Fitting a nanobody to an exposed sheet of ApaG

An exposed beta sheet asks a binder to satisfy several kinds of chemistry side by side. On the Co2+/Mg2+ efflux protein ApaG from Lewinella, the site mixes acidic and basic side chains with aromatic rings and backbone groups open to hydrogen bonding. A nanobody has to cover the rings without leaving the polar groups stranded. All structures here are computed, and the effect of each mutation is inferred from a predicted interface, not measured.

The target sequence is: MPTLITQDIKIMVQARYEPAHSMPVQQQYIFSYRVKIENLGRETVQLLRRHWVITDGLGHVREVEGDGVIGQQPVIAPGEQHQYDSWSPLATPLGHMEGAYLMRSVDTQATFQVRIPRFELQASTIDN

The starting nanobody is: EVQLVESGGGLVQAGGSLRLSCVASGITVGNVILAWYRQPPGNERDWVATIAHDTTLYADSVKGRFTVSRDNAKNTLYLQMNSLEPEDTATYYCWDNWDNIWGQGTLVTVSS

A model of the two together, with the target as the first chain:
Amino acid sequence: MPTLITQDIKIMVQARYEPAHSMPVQQQYIFSYRVKIENLGRETVQLLRRHWVITDGLGHVREVEGDGVIGQQPVIAPGEQHQYDSWSPLATPLGHMEGAYLMRSVDTQATFQVRIPRFELQASTIDN
Amino acid sequence: EVQLVESGGGLVQAGGSLRLSCVASGITVGNVILAWYRQPPGNERDWVATIAHDTTLYADSVKGRFTVSRDNAKNTLYLQMNSLEPEDTATYYCWDNWDNIWGQGTLVTVSS
Repeated sequence: MPTLITQDIKIMVQARYEPAHSMPVQQQYIFSYRVKIENLGRETVQLLRRHWVITDGLGHVREVEGDGVIGQQPVIAPGEQHQYDSWSPLATPLGHMEGAYLMRSVDTQATFQVRIPRFELQASTIDN
Repeated sequence: EVQLVESGGGLVQAGGSLRLSCVASGITVGNVILAWYRQPPGNERDWVATIAHDTTLYADSVKGRFTVSRDNAKNTLYLQMNSLEPEDTATYYCWDNWDNIWGQGTLVTVSS
């Protein structure tokens, strides 16, 4: 399970291929993913922005940046976690995602980047 | 523990409308991917609609007639069903994609 810790913030990501929502004939492969964000530190933090770097199986890169995650800027106290699901389309059955969150310490107002580990996107294939 | 409880099913004449509710506990509705499925009598479960944050998807057979939505304050998923047809008769289930949790279902019967 892809996992990174940056400044006492632990990021874990799992991904799944979603065949029911995909249209491979139209080169549309839908992957869902679950992110868990755990505050292992001593300060309360708030997630301000997300930055995703998405690479398909042909090497095409697209980036997504914006405020929050799923319309939220969660505040995560020491020892607590935040979890959310989202999804991403790909034009190929293989690819990967990685990125960063911009966090702010509520106590000090200092901002810092928290790395999102690279995780693979892979559509299930049957090879007989 | 995640629990999903559907309600709002019943008997309706063709052309009518119903709104189904799915009340969630153990999850925050706004943070997870949720879906509606239906099981017609004697058949397998069929996908109806999915909501993921602000994105909604529908099966072709219900597009333009059904609308999925949620109310985060009530932690509830809805399915608004309009222009109902006898072929819409089924037990309707809500489903938590990642946790793989189903509700008990609510029966919708559309008379011709």

Numbering runs sequentially along each chain, not by an antibody scheme. In the starting model, CDR1 hydrogen-bonds to the target's strand at Asp85, CDR2 gathers around the target's His21 and Trp87, and CDR3 lies across the strands bearing its Arg16 and Arg34. Each mutant is built on and compared with the template, meaning the best design so far.

With A52S in CDR2, the nanobody is predicted to bind more weakly. Ala52 rests against the target's Trp87, and serine keeps that contact while adding a hydrogen bond to it. The binder's Leu57, however, loses touch with Trp87, so the polar gain may come at the cost of nonpolar cover.

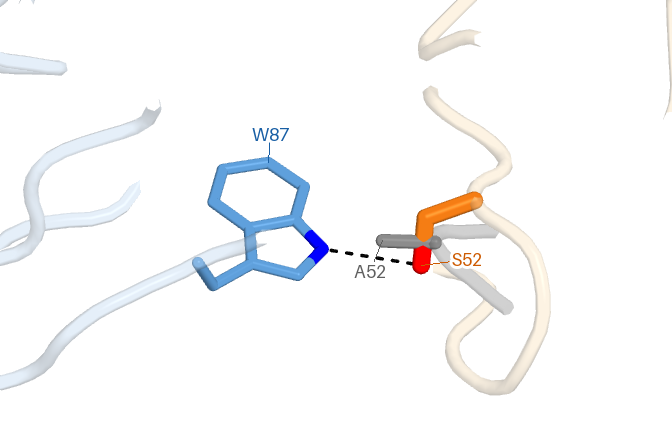
A52S beside the target's Trp87, with the old side chain gray, the new one orange and target residues blue. These views use one predicted model apiece and draw its polar contacts as dashes; the discussion ignores those that don't recur across predictions.

N97R and W98Y together in CDR3 have a negative predicted effect. Arg97 turns a hydrogen bond with the target's Glu18 into a salt bridge, but brings positive charge near its Arg16. Tyr98 adds hydrogen bonds to the backbone of the target's Ser32 and Tyr33 while giving up Ala15. The binder's Thr50 and Leu57 also leave the target's Trp87, and neither mutation can be blamed individually.

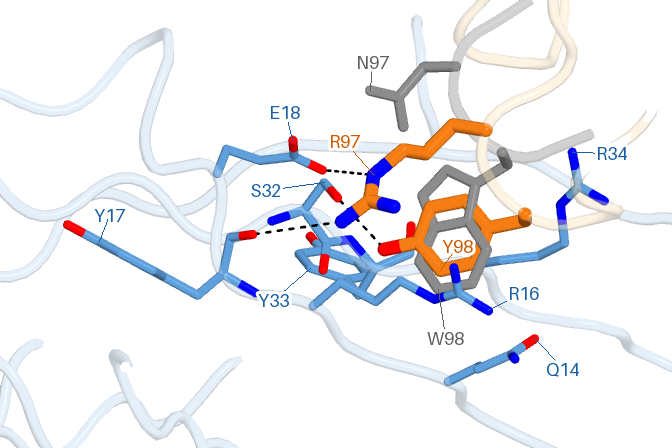
N97R and W98Y with the target's Arg16, Glu18, Ser32, Tyr33 and Arg34.

V32I in CDR1 is expected to hurt. Valine and isoleucine both lie against the target's Asp85, and the extra carbon finds no new partner. The contacts do not explain the loss.

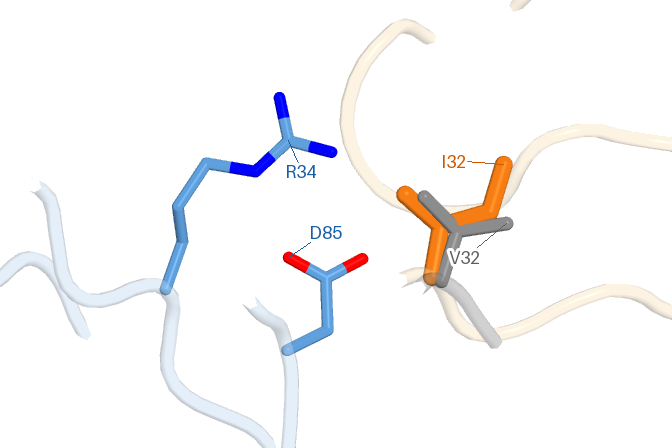
V32I near the target's Arg34 and Asp85.

Combining A52I, L57F and W98Y leaves predicted binding about the same. Ile52 reaches the target's Ser86 as well as Trp87, Phe57 exchanges the target's Trp87 for Ile30, and Tyr98 hydrogen-bonds to the backbone beneath it. Meanwhile the binder's Asn31 loses its bond to the target's Gln83. Gains and losses may cancel, and the template stays.

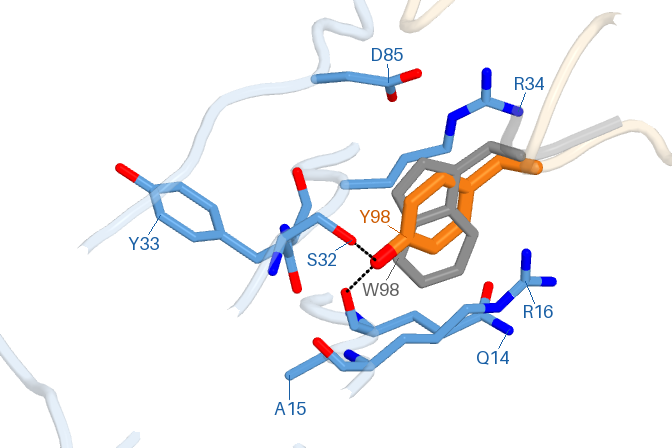
W98Y among the target's Gln14, Arg16, Ser32, Tyr33 and Arg34.

The modelled interface deteriorates sharply with T50R in CDR2. Thr50 hydrogen-bonds to the target's His21 and touches both that ring and Trp87. Arginine keeps His21 but loses Trp87, as do the binder's Ala52 and Leu57. A long, charged side chain probably disrupts the close fit around these rings.

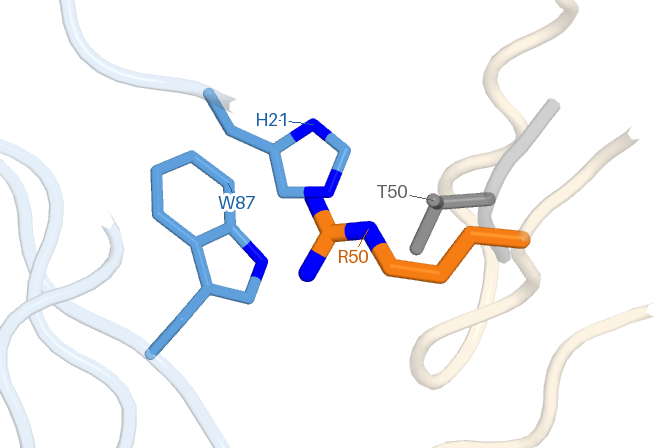
T50R with the target's His21 and Trp87.

I33H in CDR1 has a strongly negative predicted effect. Ile33 lies against the target's Asp85 and hydrogen-bonds to it through its own backbone. The mutant cannot be placed reliably on the target, so there are no new contacts from which to read a cause.

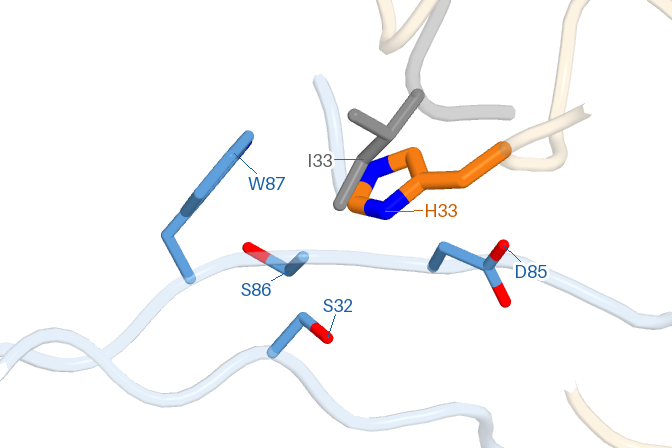
I33H near the target's Ser32, Asp85, Ser86 and Trp87.

The A52F mutant is predicted to bind more weakly. Phenylalanine meets the target's Trp87 as alanine does, but the binder's Thr55 loses that ring and its Asn31 loses the target's Tyr84. The bulky ring seems to displace neighbouring contacts.

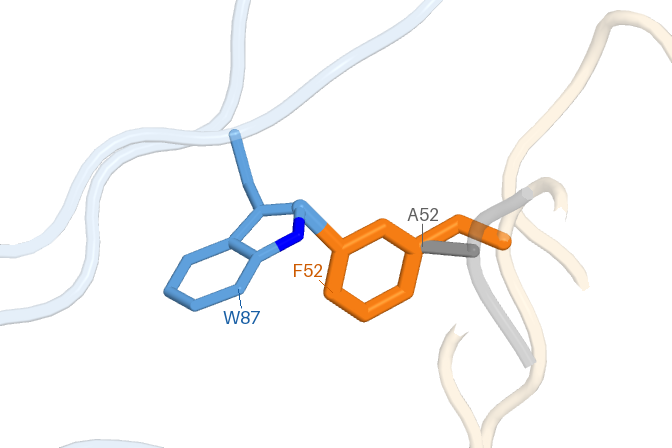
A52F beside the target's Trp87.

Pairing L57Q in CDR2 with D99W in CDR3 is expected to hurt badly. The pair replaces a nonpolar contact with the target's His21 and Trp87 by a polar amide, and removes the charge that pairs with its Arg34. No dependable binding geometry emerges, and either change could be responsible.

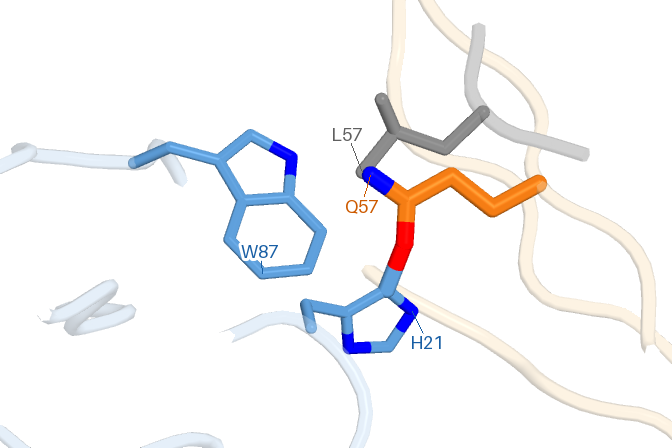
L57Q with the target's His21 and Trp87.

For N31K, A52W and W98Y together, the predicted effect is strongly negative. In the template, Asn31 hydrogen-bonds to the target's Gln72, Gln83 and Asp85, while the small Ala52 sits against its Trp87. Lysine cannot mimic an amide and tryptophan needs far more room, but the mutant's placement is too uncertain to confirm either explanation.

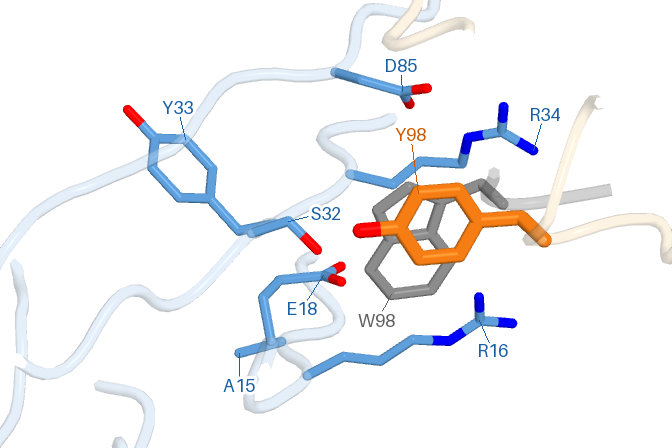
W98Y, laid onto the template's pose, near the target's Arg16, Ser32, Tyr33 and Arg34.

The modelled interface deteriorates with N31T in CDR1. Threonine retains contact with the target's Ile70 and Tyr84, along with the main-chain bond to Asp85. It loses asparagine's hydrogen bonds to the target's Gln72 and the backbone of Gln83, which suggests that those bonds matter.

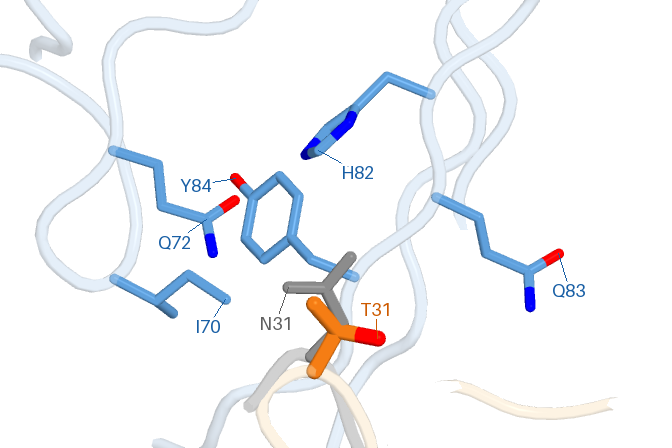
N31T with the target's Ile70, Gln72, Gln83 and Tyr84.

L57H is expected to hurt. Histidine touches the target's His21 and Trp87 just as leucine does, so the contacts alone offer no explanation. Its polar ring may be costlier to remove from water.

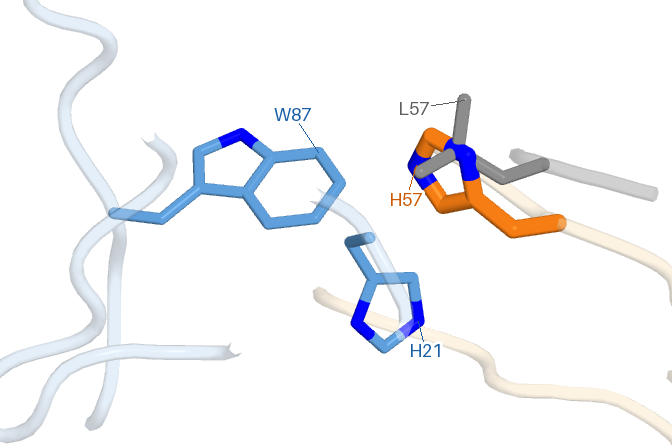
L57H beside the target's His21 and Trp87.

N31Q gives a mutant predicted to bind more weakly. Glutamine preserves the amide and the hydrogen bond to the target's Gln72, yet loses the target's Tyr84 and the backbone bond to Gln83. Taken with threonine, this suggests that the position needs both an amide and the shorter reach of asparagine.

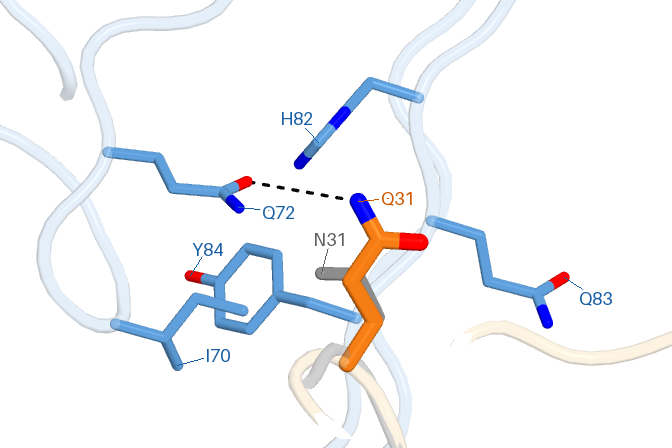
N31Q with the target's Ile70, Gln72, Gln83 and Tyr84.

When H53Y in CDR2 accompanies W98Y, the predicted effect is negative. Tyr53 spreads over the target's Ile70 and Gly71 but gives up histidine's hydrogen bond to the Ile70 backbone. Tyr98 gains backbone bonds while losing the target's Ala15 and Asp85. A new salt bridge from the binder's Asp96 to the target's Arg34 is apparently not enough to compensate.

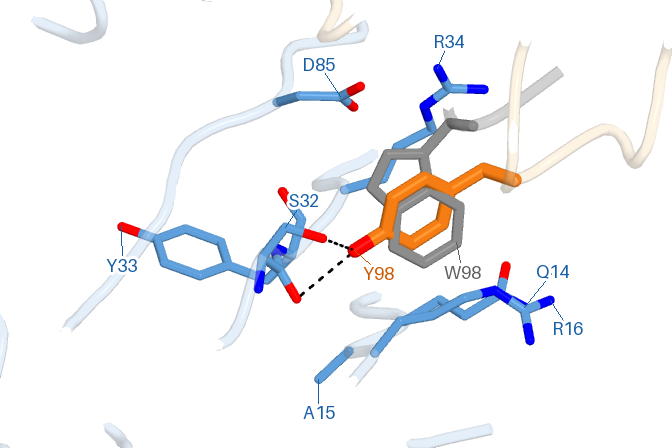
W98Y among the target's Ala15, Ser32, Tyr33, Arg34 and Asp85.

With L57W, the nanobody is predicted to bind more tightly. Tryptophan keeps leucine's partners, the target's His21 and Trp87, and the framework's Trp47 now reaches the target's Ala20. Although the binder's Thr50 and Ala52 ease away from Trp87, the broad indole plausibly covers the two rings better than leucine or histidine can. This mutant becomes the template.

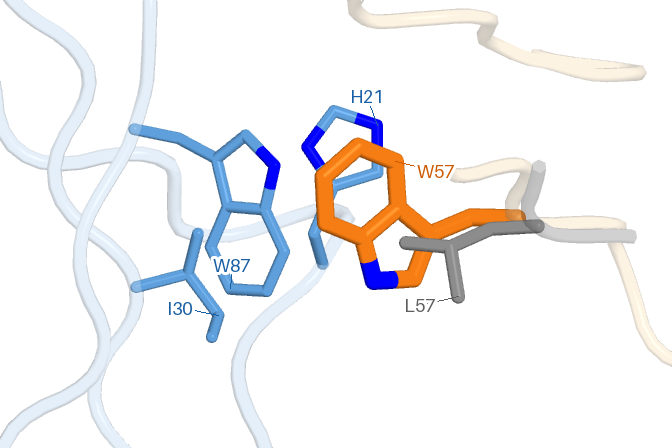
L57W with the target's His21, Ile30 and Trp87.

On this template, H53Y and N97R together are expected to help. Tyr53 again trades a hydrogen bond for contact with the target's Ile70 and Gly71. Arg97 forms a salt bridge with the target's Glu18 despite nearby Arg16, and the binder's Thr55 gains a hydrogen bond to the target's Trp87. Each mutation fared poorly when paired with W98Y on the starting design, so context appears to matter. Both are carried forward.

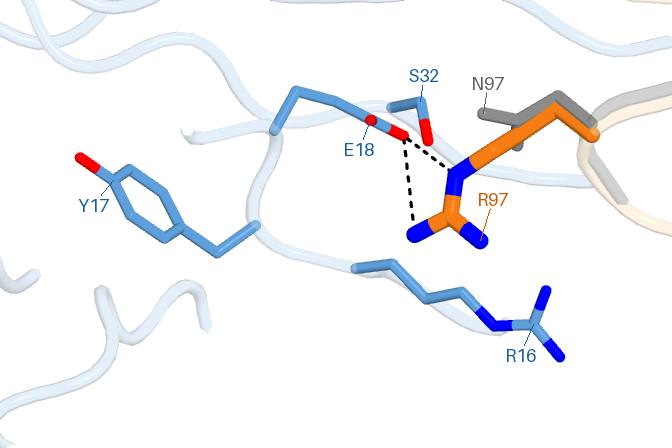
N97R with the target's Arg16, Tyr17, Glu18 and Ser32.

Adding I33H, A52I and W98Y improves the modelled interface. His33 keeps the backbone bond to the target's Asp85 and also reaches Glu18. Ile52 contacts the target's Ser86 and Trp87, where alanine had been only grazing Trp87. Tyr98 hydrogen-bonds to the backbone of the target's Arg16, Ser32 and Tyr33, while the binder's Asp96 escapes the like charge of the target's Asp85 and pairs with Arg34. All three mutations are kept, though none can take sole credit, and I33H alone was very damaging in the starting design.

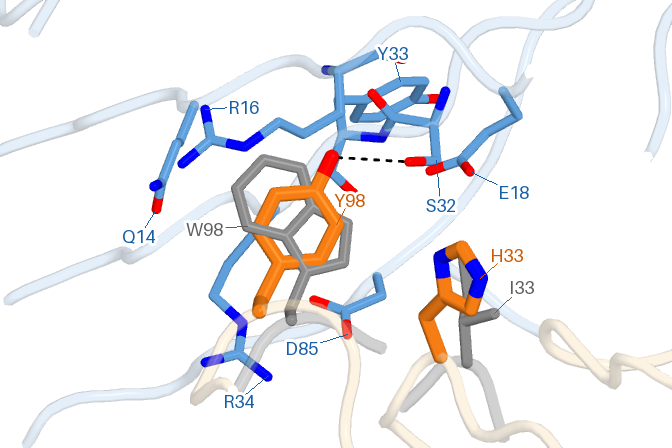
I33H and W98Y with the target's Arg16, Glu18, Ser32, Tyr33, Arg34 and Asp85.

This mutant is the best of the run. It carries I33H, A52I, H53Y, L57W, N97R and W98Y, has a confidently modelled interface, and is predicted to bind much more tightly than the starting nanobody.

Its sequence is: EVQLVESGGGLVQAGGSLRLSCVASGITVGNVHLAWYRQPPGNERDWVATIIYDTTWYADSVKGRFTVSRDNAKNTLYLQMNSLEPEDTATYYCWDRYDNIWGQGTLVTVSS

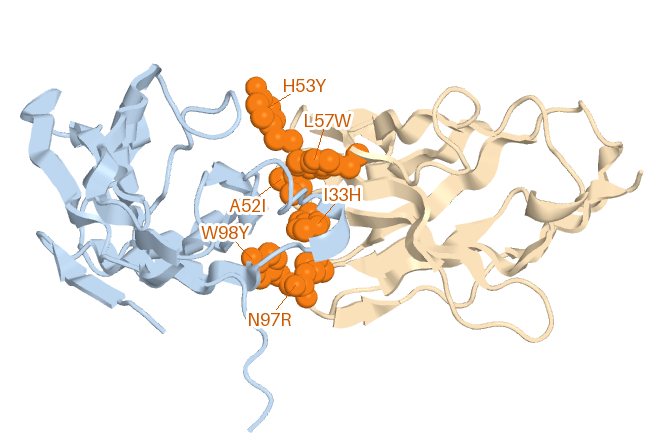
The whole final complex, with the target pale blue, the binder pale orange and the side chains that differ from the start as orange spheres.

Against this target, the predictions favor a short amide at binder position 31, where asparagine links the target's Gln72 and Gln83 while its backbone pairs with Asp85. Around the target's His21 and Trp87, they favor a large aromatic at binder position 57, supported by Trp47 and the compact Thr50. Tryptophan at 57 is the only substitution predicted to help on its own. Binder position 52 accommodates alanine or, in combination, isoleucine.

Across the charged strands, the favored arrangement sets the binder's Asp96 and Asp99 against the target's Arg34, Arg97 against its Glu18, and Tyr98 within hydrogen-bonding reach of its backbone. Arg97 and Tyr98, like His33 and Tyr53, are supported only in combination and should not be assumed to transfer singly. The predictions argue against replacing Asn31, enlarging Val32 to isoleucine, putting arginine at 50, using serine or a bulky ring at 52, or placing a polar side chain at 57.